# Nanobody mutations against a cyanobacterial MpsC domain protein

The binder covered a surface formed by the target's N-terminal loop, the end of a helix with the loop following it, and a glutamate-bearing loop nearer the C terminus. The target was a Na+-translocating membrane potential-generating system MpsC domain-containing protein from Cyanobacteriota, possibly a single domain of it.

Target sequence: MNSSALPTRGQLERTLSQRVQAFYRTQLGHQPSRVQCYIADGKITIVLEDSITKPEQLLMENGQEQLAEKVRSDLDKALHPQLSTMIQEIVGIKVVDIFSDATFDTGRSGTIVVLEEAPQLRESQPKRSREENAGVSDE

Starting nanobody (VHH): QVQLVESGGGLVQAEGSLRLSCLVSGDLFNFNVMGWYRQAPGKQREFVARIFRSGSTDYADSVRGRFTISKDNSKKTLYLQMGSLQPEDTAVYYCRLFYPGEYWGQGTQVTVSS

Backbone model:
Amino acid sequence: MNSSALPTRGQLERTLSQRVQAFYRTQLGHQPSRVQCYIADGKITIVLEDSITKPEQLLMENGQEQLAEKVRSDLDKALHPQLSTMIQEIVGIKVVDIFSDATFDTGRSGTIVVLEEAPQLRESQPKRSREENAGVSDE
Amino acid sequence: QVQLVESGGGLVQAEGSLRLSCLVSGDLFNFNVMGWYRQAPGKQREFVARIFRSGSTDYADSVRGRFTISKDNSKKTLYLQMGSLQPEDTAVYYCRLFYPGEYWGQGTQVTVSS
């Protein structure tokens, strides 16, 4: 069935999280400890925990914070084309823009992906309503 | 169930042309990103071209300007028009369907002789 073949938002978000985590492990040799992906309309928000690589960490430990920040920025820019390609294949919608930033204090990075349109999704089944039970009696 | 069946491969001389077809069974054709990948002997499978549901397209740099991806929704068929073929284009070409899910065809051999 056409609509039953579509993923729910949660299913797609979980797929994105798993693939993004593997992507960073493969590309940077460092796996984030957690990846959270959220889809809202035509945008995807990606939050990585523990995203700072060992070379960046070494620069920070040696007081070269500005260099570490530039390394992160340049790595993100270099990775954006490949990340965009992977995301397009997963969600089925062309990526039209992508931005990233990171905070070294907490080791988090965030990326916003702007899509050409919202992904097509199967709506999750609502939880059963108590209104049905309120109208039912053993009469 | 979704099935992908490629056809149109064969032997062609350098600078020649071929058109590959991929027939998609089922009702998922209109909801998916579709594409072509290829694999030469001893090499990893590589991206060639893709077309989005919107009609937008992407191409690998190595084929840009020589290959054209298109689809015909009424025939549930994806096409790859390959022009100016060179020996390095020799490979098994695979049709791939993305979202929802991931599906591959069995491949069609393209051999370009010098």

All structures and outcomes here were computed, not measured, and real binding may differ. Residues were numbered sequentially along each chain, without an antibody numbering scheme. Each mutant was built on and compared with the template, meaning the best design so far, which was initially the starting nanobody.

## F52Q + F98H

Predicted affinity decreased with F52Q + F98H. In the binder, Phe52 of CDR2 had rested against target Gln88, Ile93 and Lys94, and Phe98 of CDR3 against target Glu89. The mutant could not be placed reliably, perhaps because both replacements offered less nonpolar surface.

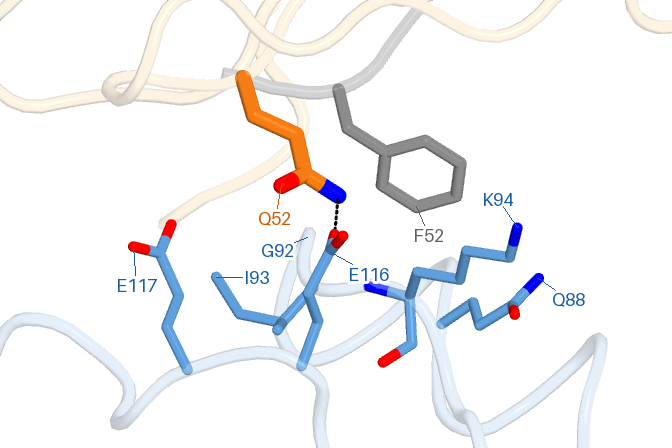
F52Q near target Gln88, Ile93 and Lys94, with the old side chain gray, the new one orange and target residues blue. Only one of the repeated predictions is pictured each time, with dashes for its possible hydrogen bonds; the text follows the consensus of the predictions, so the two can differ.

## D27Y + Y99G + P100F

D27Y + Y99G + P100F was predicted to be deleterious. Binder Asp27, in CDR1, had only grazed the target. In CDR3, Tyr99 had covered target Pro7, Val91 and Gly92 and hydrogen-bonded to the Gln120 backbone, while Pro100 met target Ala5 and Leu6. No dependable pose emerged. Removing the tyrosine ring and the rigid proline may have loosened the loop.

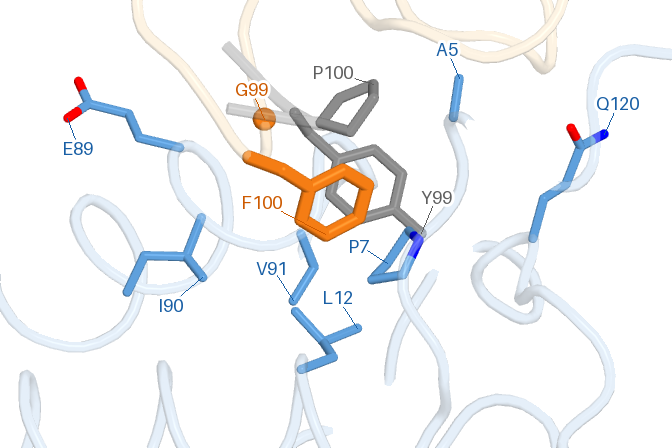
Y99G and P100F with target Ala5, Pro7, Val91 and Gln120.

## Y99L

Y99L alone lowered predicted affinity and left the binding mode uncertain. Leucine kept this CDR3 position hydrophobic but lacked tyrosine's flat ring and hydroxyl. Hydrophobicity alone therefore seemed insufficient beside target Pro7, Val91 and Gly92.

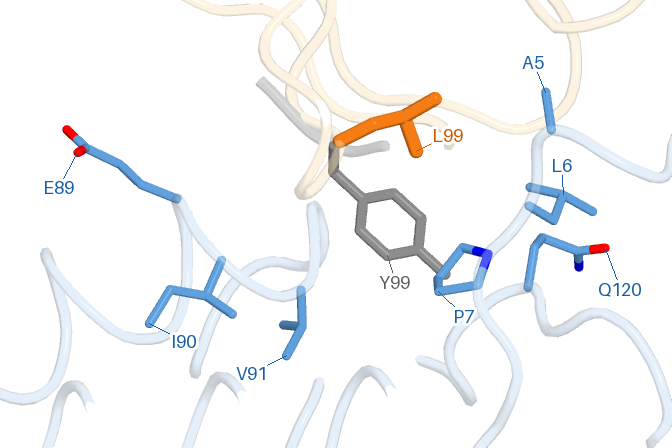
Y99L beside target Pro7, Val91 and Gln120.

## S56N

Predicted affinity was lower for S56N. Binder Ser56, in CDR2, had only brushed target Lys94 and Glu116, yet the mutant had no well-defined pose. Such faint contacts did not explain the result.

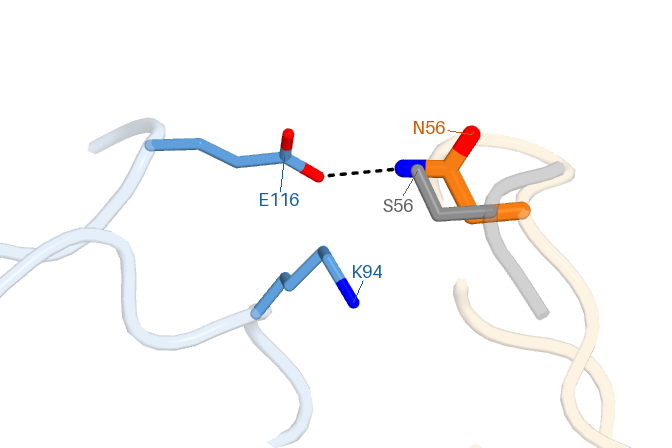
S56N next to target Lys94 and Glu116.

## F52L + T57I + Y99M

With F52L + T57I + Y99M, predicted affinity fell. The mutant lost the ring against target Ile93 and the ring against target Pro7, while CDR2 Thr57 had scarcely reached target Lys94. Its placement was unresolved. Aliphatic chains may have been poor substitutes for the flat aromatic faces.

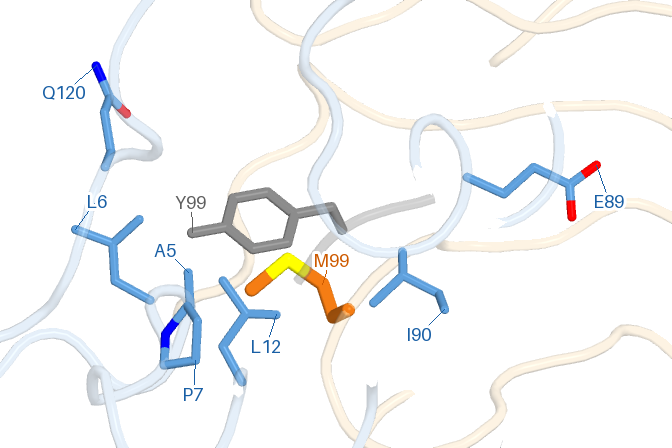
Y99M with target Leu6, Pro7 and Ile90.

## R53Q + S54K + Y99V

R53Q + S54K + Y99V also reduced predicted affinity. In CDR2, Arg53 had lain along target Gln120 and Ser54 had hydrogen-bonded to target Glu116. Lysine might have complemented that acid, but no convincing complex formed in the model. Valine was smaller still than the leucine tried at binder position 99, so that mutation could have been enough.

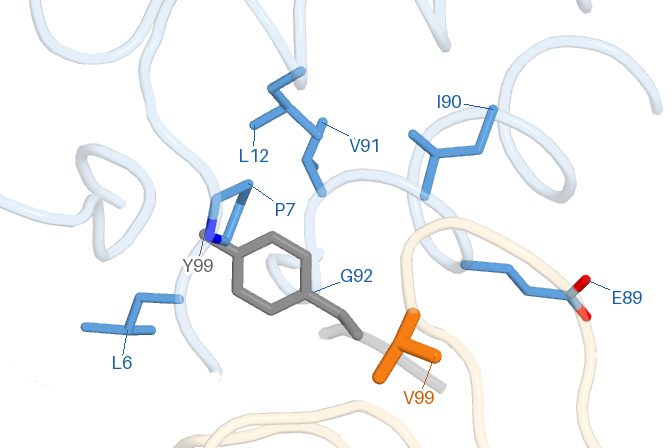
Y99V near target Pro7, Val91 and Gly92.

## F31V + N32A

Predicted affinity increased greatly with F31V + N32A, and this mutant became the template. In CDR1, Phe31 had barely reached target Asn2, whereas Val31 sat against target Met1. Neither Asn32 nor Ala32 made a lasting contact. So small a change in contacts hardly explained the gain. The smaller side chains may have let the loop settle better, but their contributions were not separated.

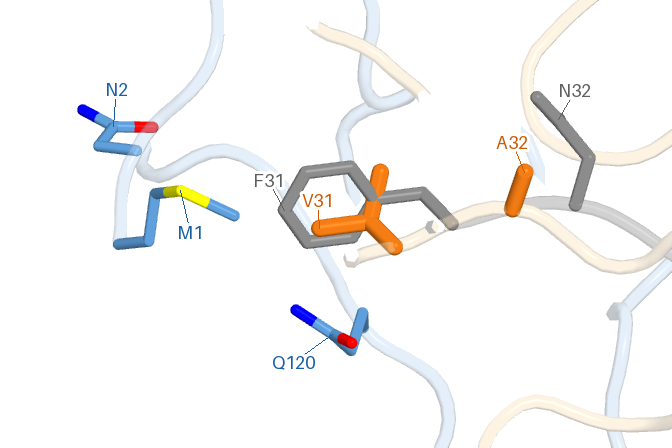
F31V and N32A with target Met1, Asn2 and Gln120.

## R50S + F52P

R50S + F52P was predicted to be strongly deleterious. In the template's CDR2, Arg50 formed a salt bridge with target Glu89, and Phe52 touched target Gln88, Gly92, Ile93 and Lys94. The mutant gave up both the charge and the ring and had no trustworthy pose. Proline may also have distorted the backbone.

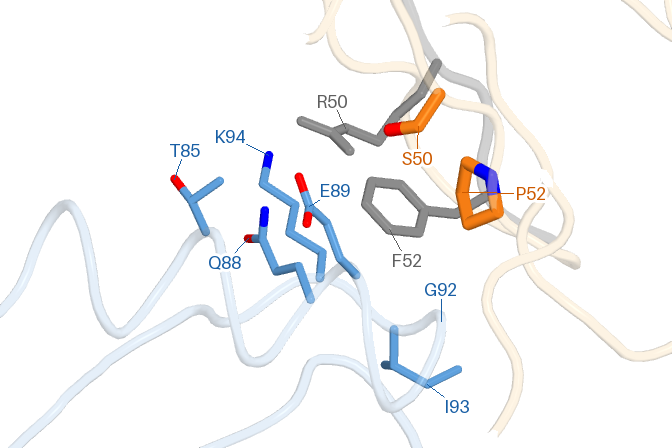
R50S and F52P facing target Gln88, Glu89, Ile93 and Lys94.

## L28Y + R96Y + P100N

Predicted affinity decreased for L28Y + R96Y + P100N. In CDR1, Tyr28 leaned on target Ala5 and hydrogen-bonded to its backbone, where leucine had been marginal. In CDR3, Asn100 left target Ala5 and Leu6 to hydrogen-bond with Thr15 and the Ile90 backbone. Tyr96 made no steady contact, and target Glu89 lost its salt bridges to both Arg96 and Arg50 of the binder. The new hydrogen bonds apparently did not compensate.

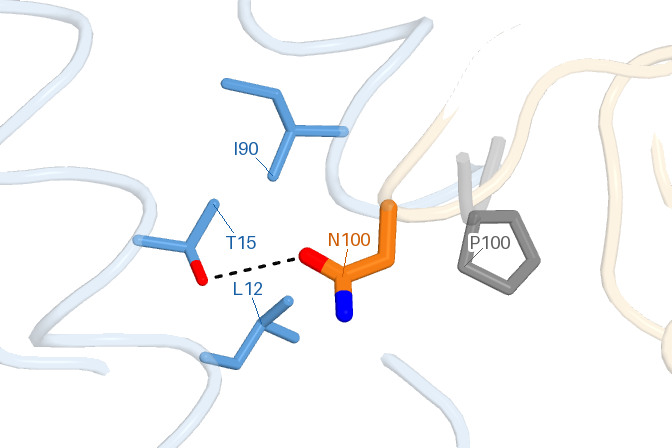
P100N near target Leu12, Thr15 and Ile90, with the old binder overlaid on the new pose.

## F52M + R53K + F98Y

F52M + R53K + F98Y lowered predicted affinity sharply and gave no reliable pose. In this template, Arg53 formed a salt bridge with target Glu117 and a hydrogen bond with Gln120. Lysine kept the charge but not the broad guanidinium group. Methionine removed the ring against target Ile93, and tyrosine added a hydroxyl to the ring beside target Glu89. Any of these could have contributed.

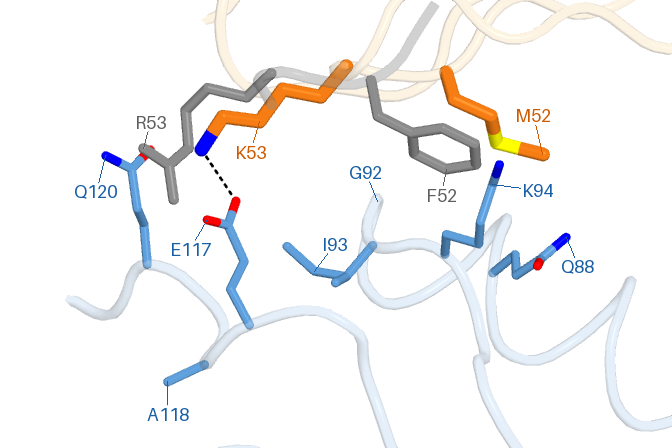
F52M and R53K with target Ile93, Lys94, Glu117 and Gln120.

## F98L

F98L was predicted to be deleterious. Binder Leu98 still lay against target Glu89, as phenylalanine had. The unchanged partner did not account for the loss, although leucine may have covered the glutamate less fully.

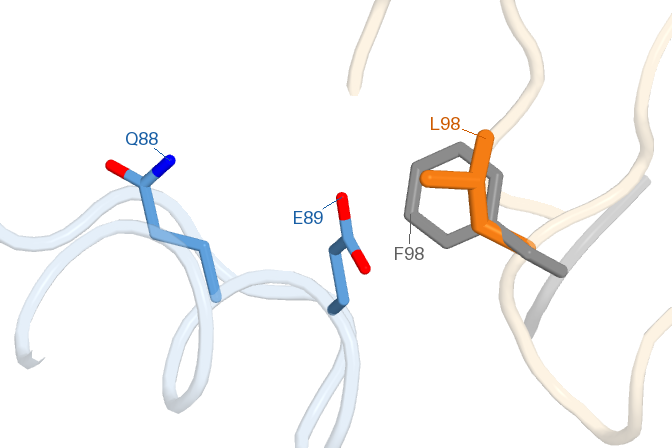
F98L beside target Gln88 and Glu89.

## V33L

Predicted affinity was higher with V33L, which was carried into the template. Both side chains at this CDR1 position contacted target Gly92. Glycine leaves its backbone exposed, and the longer leucine plausibly fitted against it better. Binder Leu28 also gained contact with target Ala5. The gain came even though binder Phe52 left target Gly92, Arg53 lost its hydrogen bond to target Gln120, and Arg96 lost its salt bridge with target Glu89.

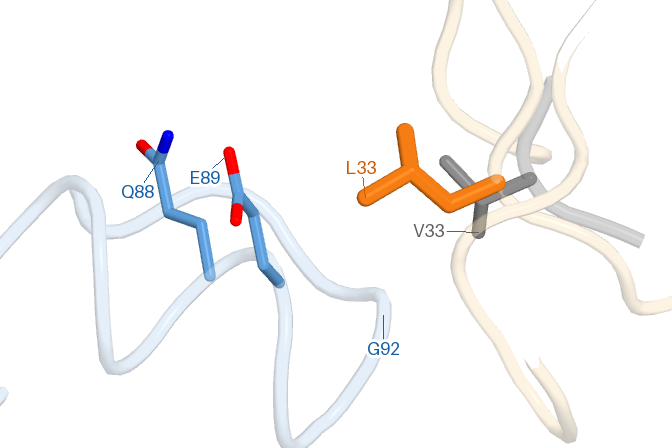
V33L with target Gln88, Glu89 and Gly92.

## D27Q + F52D

D27Q + F52D brought a large decrease in predicted affinity. Binder position 27 merely lost a faint touch with target Ser3. Asp52 still met target Ile93 and hydrogen-bonded to the Lys94 backbone, but no longer covered Gln88 and placed a negative charge close to target Glu116. Repulsion and the missing ring were the likely costs.

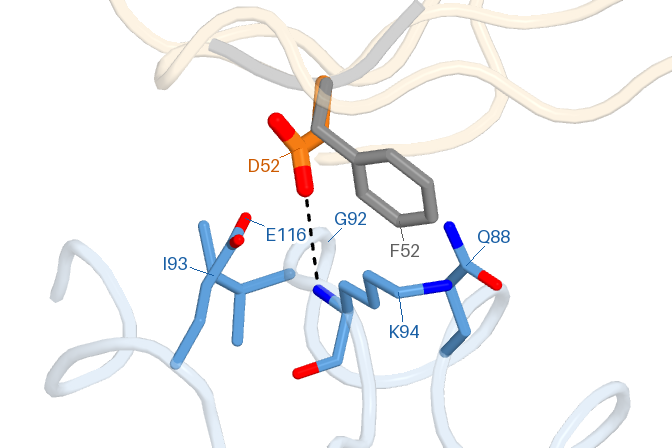
F52D near target Ile93, Lys94 and Glu116.

## L33I + S54T + P100L

Predicted affinity was much lower for L33I + S54T + P100L. Binder Ile33 kept target Gly92 and added Glu89, while Thr54 kept the hydrogen bond to target Glu116 and added contact with Glu117. Leu100, however, moved from target Ala5 and Leu6 to Thr15, and binder Tyr99 lost target Val91 and Gly92. This shift of CDR3 probably outweighed the gains, which included a restored salt bridge from binder Arg96 to target Glu89.

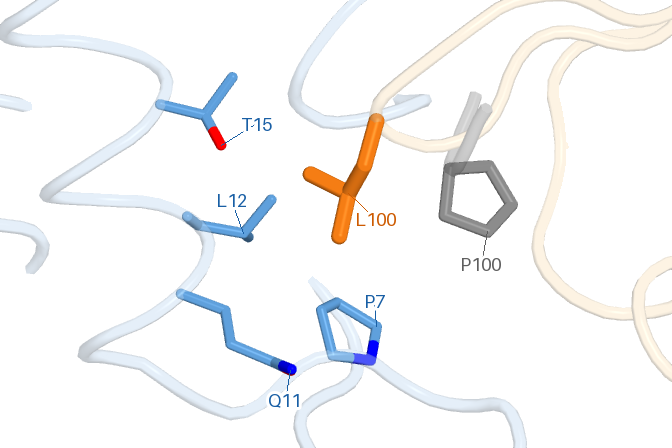
P100L with target Pro7, Leu12 and Thr15, the old binder overlaid on the new pose.

## N30S + D58E + Y99F

N30S + D58E + Y99F was predicted to be beneficial and became the template. CDR1 position 30 had no stable contact before or after. In CDR2, the longer Glu58 kept the salt bridge with target Lys94 and hydrogen-bonded to Gln88, a bond the starting design had but the previous template lacked. Phe99 still covered target Pro7, Val91 and Gly92, exchanged Ile90 for Leu6, and gave up the hydrogen bond to the Gln120 backbone. The ring thus appeared to matter more than the hydroxyl, though no single mutation could be credited.

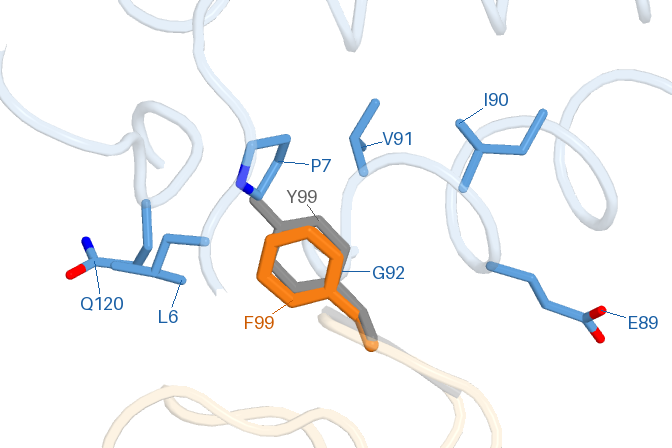
Y99F among target Leu6, Pro7, Val91 and Gly92.

## F98S + P100I

F98S + P100I was predicted to be about neutral, and the template was kept. Binder Ser98 stayed against target Glu89 and hydrogen-bonded to its backbone. Ile100 moved from target Leu6 to Pro7, and its backbone hydrogen-bonded to target Arg19 and Ile90. Meanwhile binder Arg50 lost its salt bridge with target Glu89, and Leu28 left target Ala5. Gains and losses seemed to cancel.

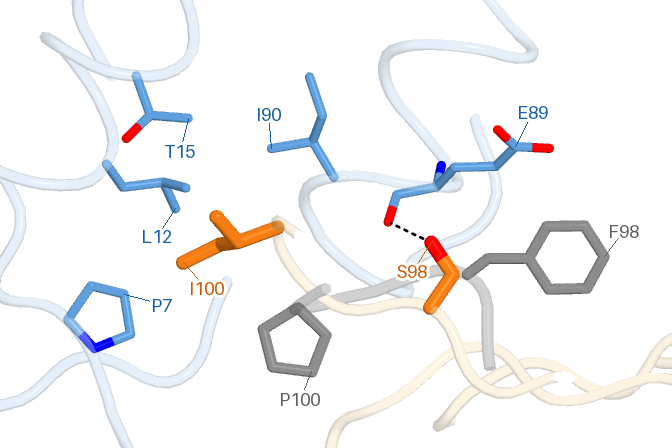
F98S and P100I with target Pro7, Glu89 and Ile90, the old binder overlaid on the new pose.

## D27M + F52E + S56Y

Predicted affinity dropped steeply with D27M + F52E + S56Y, and the pose was uncertain. In the template, Asp27 touched target Met1 and Ser56 hydrogen-bonded to target Glu116. Glu52 again replaced the ring with an acid, which may have been repelled by target Glu116, and tyrosine may have been too bulky to take over serine's bond.

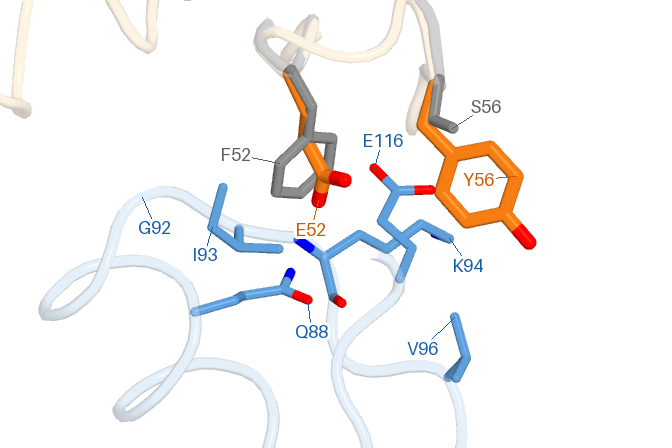
F52E and S56Y near target Ile93, Lys94 and Glu116, with the mutant overlaid on the earlier pose.

## R96W + P100I

R96W + P100I was predicted to be highly deleterious, with no credible placement on the target. Binder Arg96 had no steady target contact by then, while Pro100 rested on target Leu6. Because P100I had been tolerated alongside F98S, a bulky tryptophan disturbing the base of CDR3 was a plausible but untested cause.

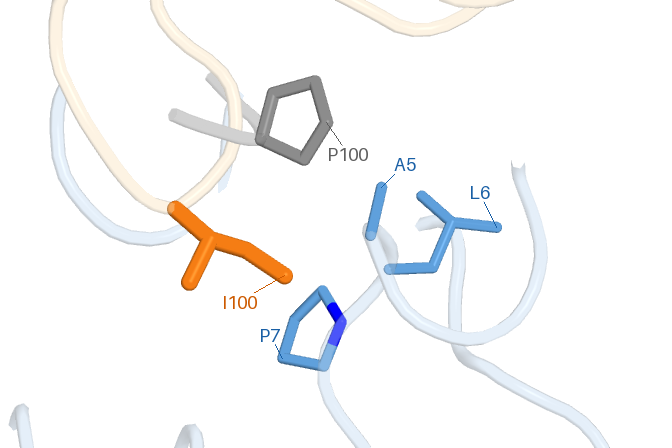
P100I beside target Ala5, Leu6 and Pro7, with the mutant overlaid on the earlier pose.

## The resulting design and the target's preferences

The best design carried N30S + F31V + N32A + V33L + D58E + Y99F. Its interface was modelled with confidence, and its predicted affinity was far higher than the starting nanobody's.

Final sequence: QVQLVESGGGLVQAEGSLRLSCLVSGDLFSVALMGWYRQAPGKQREFVARIFRSGSTEYADSVRGRFTISKDNSKKTLYLQMGSLQPEDTAVYYCRLFFPGEYWGQGTQVTVSS

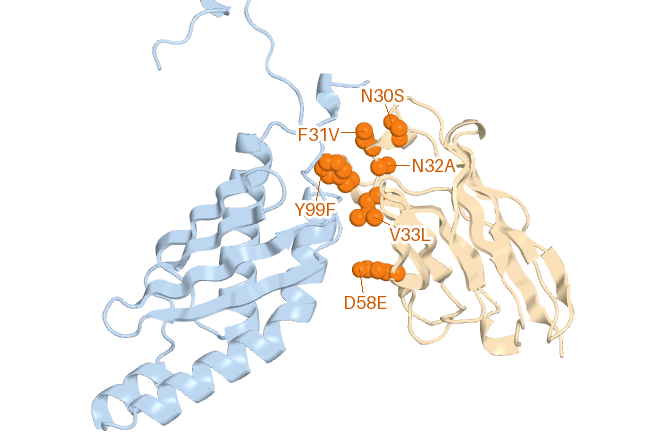
The whole final complex, with the target pale blue, the binder pale orange and side chains that differ from the start as orange spheres.

The predictions favored a nonpolar center: binder Phe52 against target Gln88, Ile93 and Lys94, an aromatic ring at position 99 over target Pro7, Val91 and Gly92, and Leu33 on target Gly92. Phe98 was preferred to leucine beside target Glu89, though serine was tolerated together with P100I. No mutant that replaced Pro100, which lay on target Leu6, improved on its template. In CDR1, the smaller Val31 and Ala32 were favored as a pair.

Around that center, the favored designs matched the target's charges, with binder Arg50 at target Glu89, Arg53 at target Glu117 and Glu58 at target Lys94. The small hydroxyl side chains of binder Ser54 and Ser56 served target Glu116.

The predictions argued against non-aromatic residues at binder position 99, asparagine at 56, and replacing Phe52, especially with an acid, although Phe52 was never mutated alone. They also gave no support to aromatics at binder position 96, or to new hydrogen bonds gained at the cost of the established packing and the Arg50 salt bridge.